Client: My target is the phosphocarrier protein HPr from the PVC group: MRGFAELIMQIREAIIANEQGIHCRPSALIVKAFQGYPGKIRISNGNGSCDVSSVMQLLSLEMHQNCPIKIEVMGENEAAVADRLVEMFQTHFDFPPAAEA

My starting nanobody is: QVQLVETGGGLVQPGGSLRLSCTASGFTLSKYFMNWVRQAPGKGLEWLSGISAIFGEEYYVDSVKGRFTISRDNAKNTLYLQMNSLQPDDTAVYFCARSRYVSGYDVGPADYWGQGTQVTVSS

A model of the two together, with the target as the first chain:
């Protein structure tokens, strides 16, 4: 039984991988992926914190490539949700780097 | 090759203090969540404390809050656990462990462990 969920928090740190950062399109994908999650999600960095309910809030964190973020999840399936958030924030959303540089 | 070596264990009287050290080699300690975990005789592993990689945030299980302090010295690539007000129930082998995250009720997917150091609290 998950009766302790209010004080149980899954915590992750991630590094933004996408070359163009978490701009409008990745932000929209992240918001859609976690739409309707009944628990609490908080994303933080040196610029502030937000949940994943709003593209504008995610953009306000100014998450550029190599930016570290903290991810906190509390609620049902919090470990799996936290792992999926790490995966999404570390995704190369646009295109791989040029092979010849 | 990754290696973690714990030192600083020993015999101590109730109410006493010890500082455990965990020296890391083969990786940069501040790039990973680092954890202290203990195993009392005949019991399973109990996660005690963790320190996050990037932001250096400290986490503790409730039973040790206020008595134990996790810290690290990145220049020495060493993790510490300062243990105060030790009681017989703290008797255990203490391990440091590397992980990608901390979980207050689970060791998490730790990928490397030290060999452990014995702490015995007895009058």
């Amino acid at each position: 039984m998950r009766g302790f969920a209010e004080l149980i928090m899954q915590i992750r740190e991630a590094i933004i991988a996408n070359e163009q950062g978490i701009h409008c399109r990745p932000s929209a994908l992240i918001v859609k992926a976690f739409q309707g999650y009944p628990g609490k999600i908080r994303i933080s960095n040196g610029n502030g914190s937000c949940d994943v309910s709003s593209v504008m809030q995610l953009l306000s964190l100014e998450m550029h490539q190599n930016c570290p973020i903290k991810i906190e999840v509390m609620g049902e399936n919090e470990a799996a949700v936290a792992d999926r958030l790490v995966e999404m924030f570390q995704t190369h959303f646009d295109f791989p780097p040029a092979a010849e540089a | 090759q990754v290696q973690l070596v714990e030192t600083g264990g020993g015999l101590v009287q109730p109410g006493g203090s010890l500082r455990l050290s965990c020296t890391a080699s083969g990786f940069t300690l501040s790039k990973y969540f680092m954890n202290w975990v203990r195993q009392a005789p005949g019991k399973g592993l109990e996660w005690l404390s963790g320190i996050s990689a990037i932001f250096g945030e400290e986490y503790y299980v409730d039973s040790v809050k206020g008595r134990f302090t996790i810290s690290r010295d990145n220049a020495k690539n060493t993790l510490y656990l300062q243990m105060n007000s030790l009681q017989p129930d703290d008797t255990a082998v203490y391990f440091c462990a590397r992980s990608r995250y901390v979980s207050g009720y689970d060791v998490g997917p730790a990928d490397y462990w030290g060999q452990g150091t014995q702490v015995t609290v007895s009058s």

How does it sit?

Consultant: All the structures and binding effects we discuss come from computer prediction, not laboratory measurement. Numbering runs sequentially along each chain, without an antibody scheme.

CDR2 surrounds target E13, hydrogen-bonding to it through S52 and the backbone of A53, I54 and F55. Binder F33 also rests against that glutamate. Binder E57 forms a salt bridge with target K70, Y59 lies against target I11, and Y101 in CDR3 meets target R12. This design is our first baseline.

Client: What would you anticipate from the mutation S103D?

Consultant: A steep decline in predicted binding. S103 only grazes target Q10, yet with aspartate no reliable pose emerges. That light contact doesn't explain so large a loss.

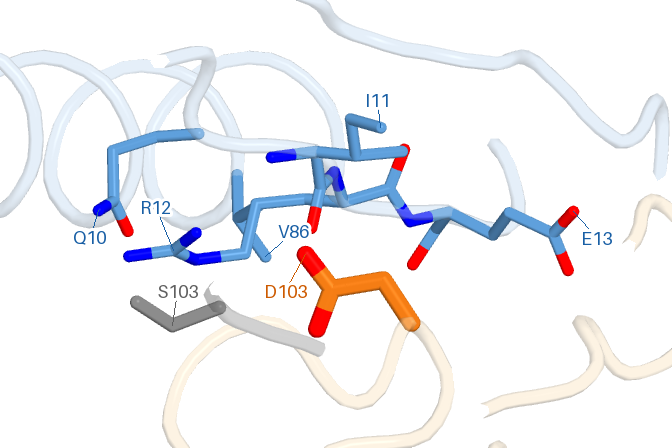
S103D is overlaid on the baseline pose near target Q10 and R12, with the old side chain gray, the new one orange and target residues blue. Dashes in these pictures mark polar contacts in a single prediction; only those that persist from model to model count as bonds in the text.

Client: Does Y101D make a better or a worse binder?

Consultant: A much worse one, by prediction. The ring that lay against target R12 is gone, and the nanobody has no clear placement. An opposite charge apparently cannot replace that packing.

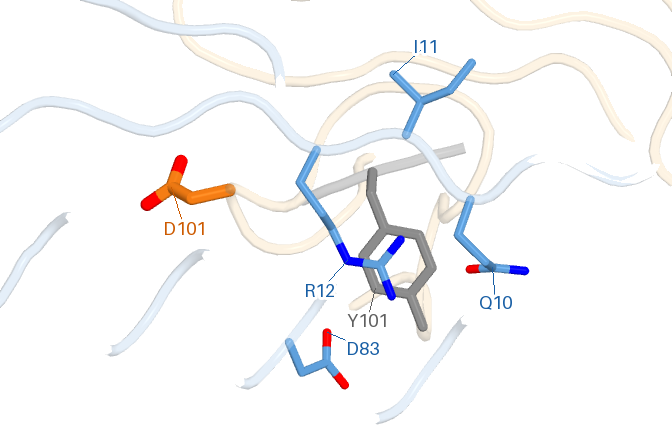
Y101D is overlaid on the baseline pose near target R12.

Client: Does it bind better with Y101R?

Consultant: No, it is predicted to be far worse, again without a dependable pose. With both charges faring badly, the tyrosine's flat surface is probably what suits target R12.

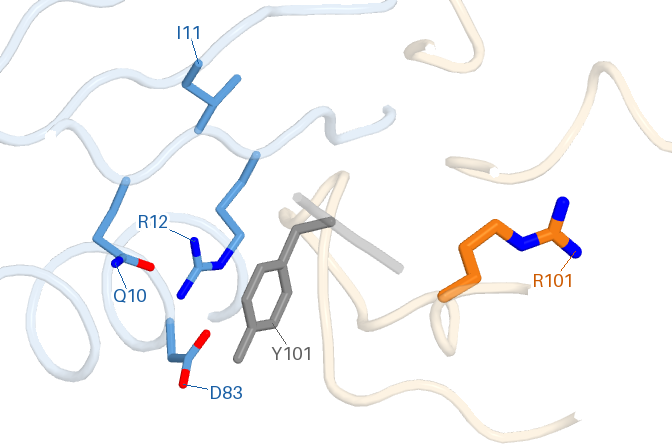
Y101R is overlaid on the baseline pose near target R12.

Client: What would you expect from Y101N with S103Y?

Consultant: A large computed decline. The pair removes the ring beside target R12 and adds bulk near target Q10, leaving no convincing pose. This round cannot separate the two effects.

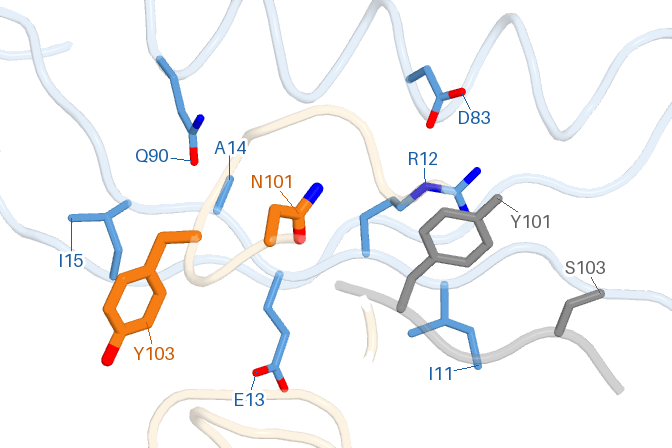
Y101N and S103Y are overlaid on the baseline pose near target I11, R12 and E13.

Client: Is the binder better or worse with S52D?

Consultant: Much worse in the model, with no trustworthy placement. Serine hydrogen-bonds to target E13, whereas aspartate would put one negative charge beside another, a likely source of repulsion.

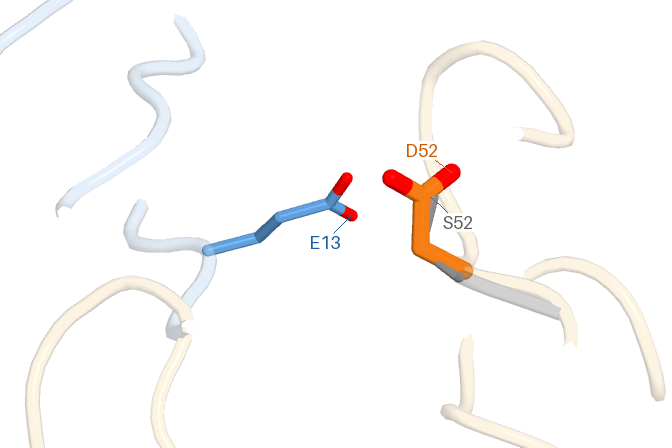
S52D is overlaid on the baseline pose beside target E13.

Client: Does F33T improve binding?

Consultant: No, the prediction is about the same. Threonine gives up this CDR1 ring's contact with target E13 and makes no lasting replacement, so that contact seems dispensable. The baseline stays.

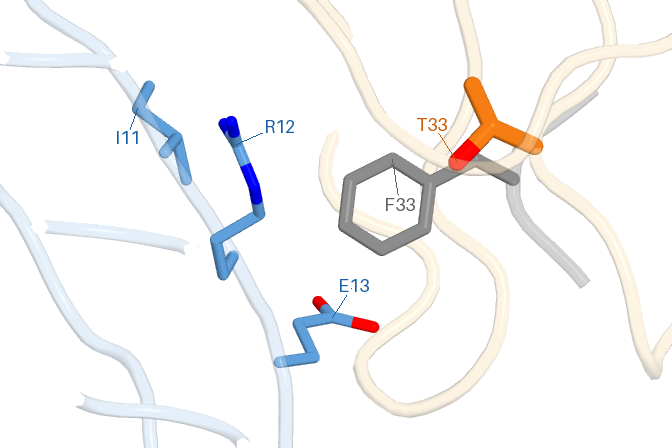
F33T is shown near target I11, R12 and E13.

Client: What should I anticipate from F33L plus I54V?

Consultant: A sharp predicted decline, and an uncertain pose. F33 and I54 both touch target E13, and I54 also fits against target I15 and P68. Since F33T is tolerated, I suspect the shorter valine, but neither mutation is tested alone.

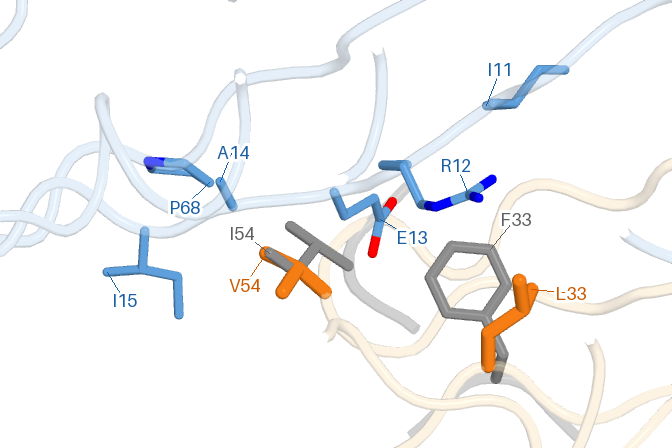
F33L and I54V are shown with target E13, I15 and P68.

Client: How would you assess N35L together with S52T?

Consultant: As a better binder, by prediction. T52 keeps the hydrogen bond to target E13, while binder position 35 has no stable target contact before or after. The gains appear elsewhere: F33 now reaches target R12, and V102 rests on target I11 and makes a backbone hydrogen bond to target R12. The pair may settle the loops, though neither mutation can take sole credit. Both enter the baseline.

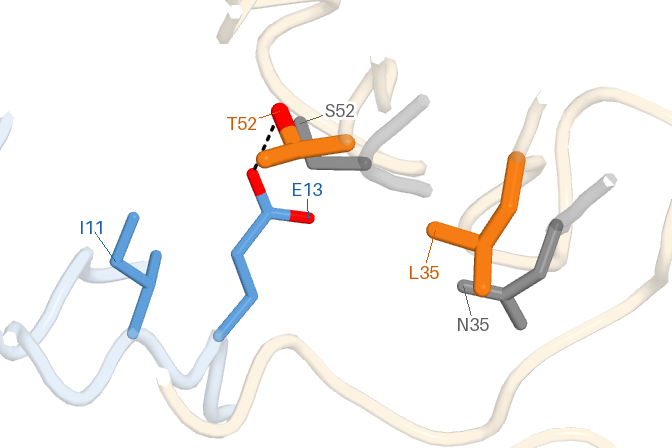
N35L and S52T are shown with target I11 and E13.

Client: Does that baseline bind better with Y59E?

Consultant: No, it is modelled as worse. Tyrosine leans on target I11, but glutamate hardly reaches it, and the bond from V102 to target R12 disappears. Binder D62 also loses a like-charge approach to target E6, which evidently doesn't compensate. A charged group seems a poor partner for isoleucine.

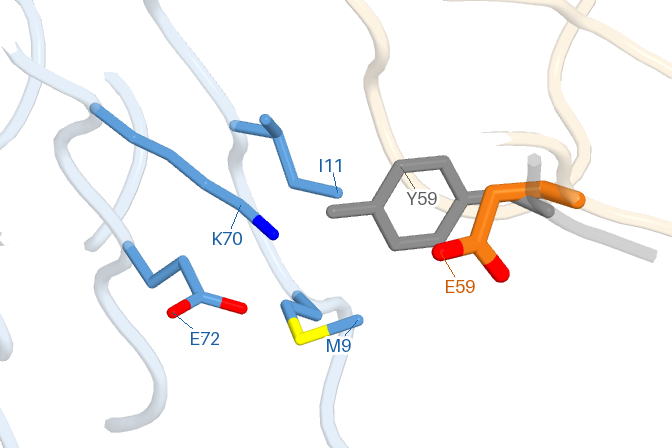
Y59E is shown near target I11 and K70.

Client: What outcome do you foresee for V102F?

Consultant: A predicted improvement. Like valine, phenylalanine pairs backbone to backbone with target I11, packs against it and hydrogen-bonds to target R12. The larger side chain may cover the isoleucine better, and binder D62 no longer sits close to target E6. V102F joins the baseline.

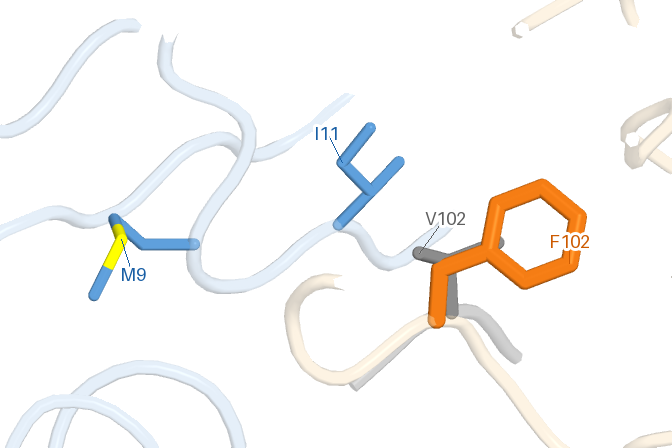
V102F is shown beside target M9 and I11.

Client: Better or worse with F102L?

Consultant: Neither; computed binding stays comparable. Leucine retains the backbone pairing and packing with target I11, although the bond to target R12 and a contact between F33 and target I11 drop out. Another large hydrophobic residue seems to serve. The baseline keeps F102.

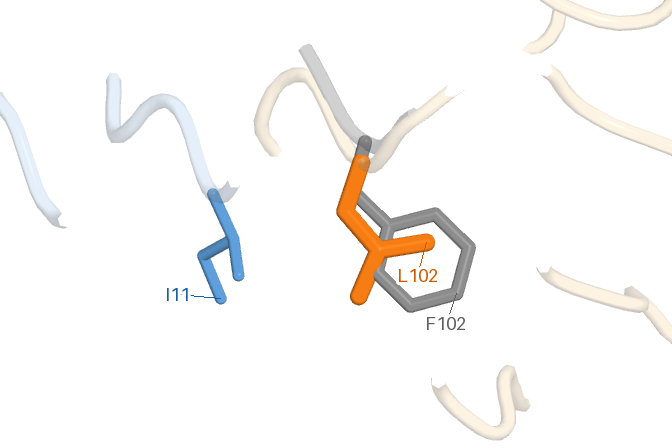
F102L is shown beside target I11.

Client: Does F55E strengthen binding?

Consultant: No, it is expected to weaken it greatly, leaving no reliable pose. F55 spreads across target E13, P68, I69 and K70. Glutamate could in principle pair with the lysine, but it probably sacrifices that broad packing and brings negative charge near target E13.

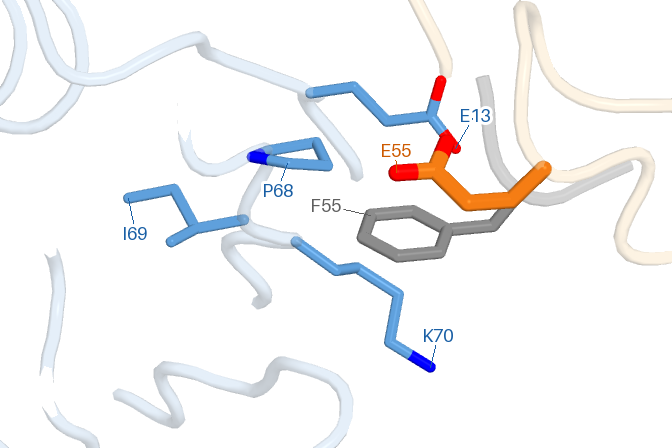
F55E is overlaid on the baseline pose near target E13, P68, I69 and K70.

Client: What would Y101E do?

Consultant: Lower the predicted binding. Glutamate still lies along target R12, but apparently serves less well than the ring. The drop is milder than with aspartate, though the baseline differs too, so we cannot simply credit the longer side chain.

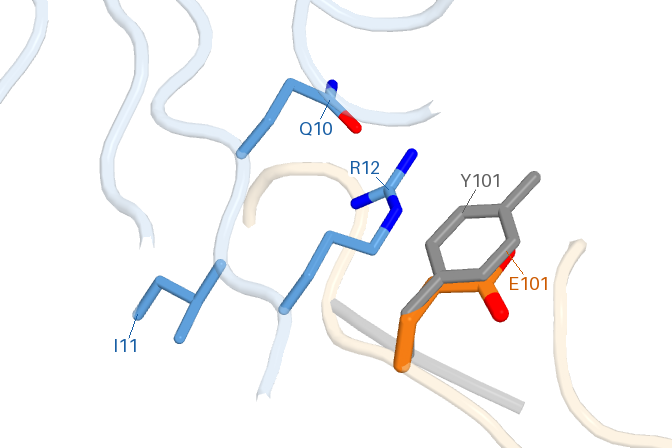
Y101E is shown with target Q10, I11 and R12.

Client: Would Y59W give a better or a worse binder?

Consultant: A worse one, the model suggests. Tryptophan still contacts target I11, but binder E57 stops packing against target K70. The bulkier ring may disturb its neighbour.

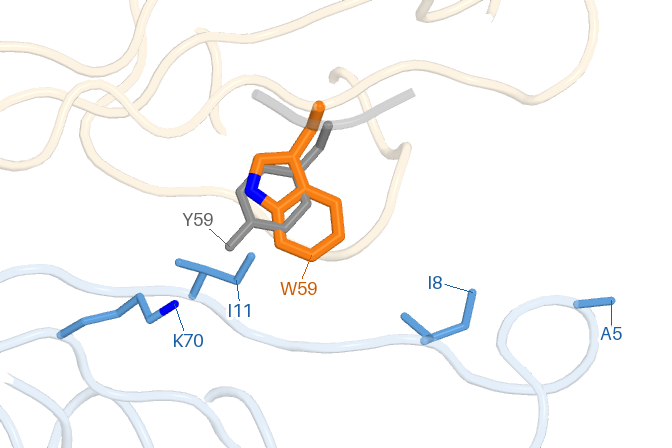
Y59W is shown near target I8, I11 and K70.

Client: Is binding better with F102S?

Consultant: No, it is predicted to be far worse. Serine keeps the backbone pairing and some contact with target I11 but loses the bond to target R12. Leucine loses that bond harmlessly, so the missing hydrophobic bulk is the likelier cause.

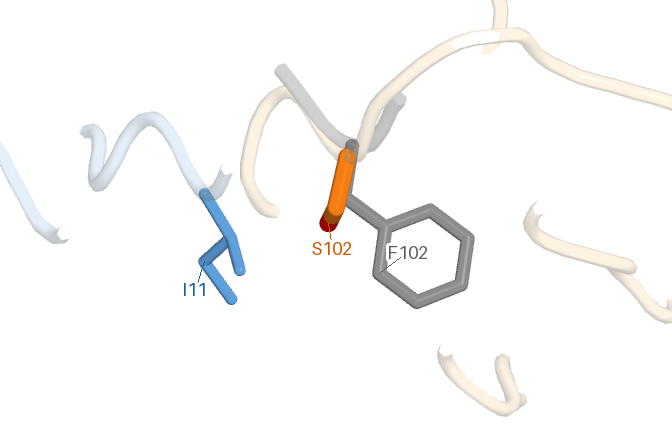
F102S is shown beside target I11.

Client: What do you anticipate for I54R?

Consultant: A large decline in modelled binding. Arginine preserves the backbone bond to target E13 and still touches target I15 and P68, but no longer packs against the glutamate. A long, charged side chain probably fits this partly nonpolar patch poorly.

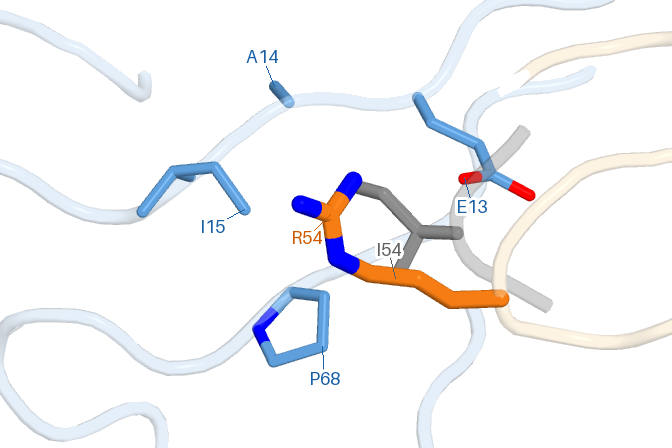
I54R is shown with target E13, I15 and P68.

Client: Does S103L leave the binder better or worse?

Consultant: Much worse, by prediction. In this baseline, serine hydrogen-bonds to target Q10. Leucine trades that for packing against target I8 and Q10, and F102 loses its bond to target R12. Together with S103D, this suggests a preference for a small, neutral, polar residue.

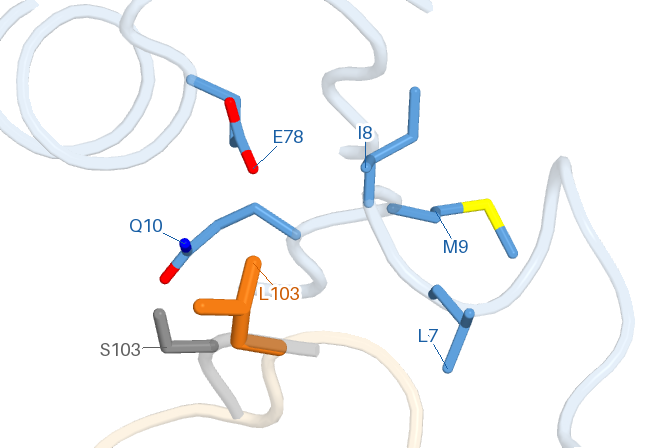
S103L is shown near target I8, M9 and Q10.

Client: Which design ranks highest overall?

Consultant: The one carrying N35L, S52T and V102F, predicted to bind far better than the start: QVQLVETGGGLVQPGGSLRLSCTASGFTLSKYFMLWVRQAPGKGLEWLSGITAIFGEEYYVDSVKGRFTISRDNAKNTLYLQMNSLQPDDTAVYFCARSRYFSGYDVGPADYWGQGTQVTVSS

Its interface is modelled with confidence and includes a backbone hydrogen bond between binder G104 and target M9.

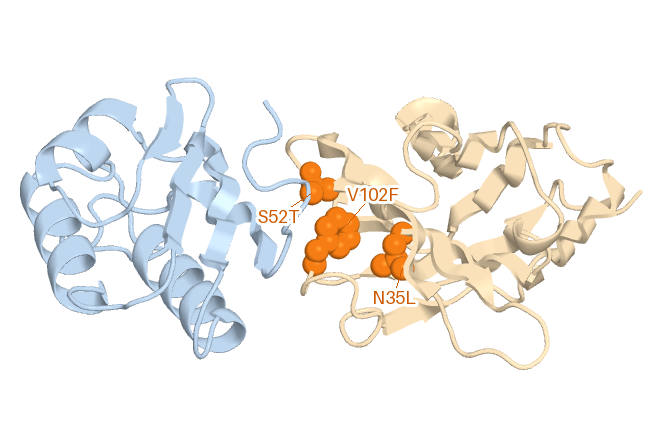
The whole final complex is shown with the target pale blue, the binder pale orange and the side chains changed by N35L, S52T and V102F as orange spheres.

Client: So what does this target want from a binder?

Consultant: The predictions favor two grips on its strands. In CDR2, keep a small hydroxyl side chain at 52 and the backbone of 53 to 55 around target E13, with isoleucine at 54 and phenylalanine at 55 covering the adjoining surface. Threonine at 52 is favored in combination with leucine at 35. Tyrosine at 59 suits target I11, and E57 pairs with target K70, though it is never varied.

In CDR3, they favor tyrosine at 101 against target R12, a large hydrophobic residue at 102 against target I11, and serine at 103 for target Q10. Binder position 33 seems less demanding, at least in the starting design. They disfavor the charged substitutions tried at 52, 54, 55, 59, 101 and 103, extra bulk at 59 or 103, and a small polar residue at 102.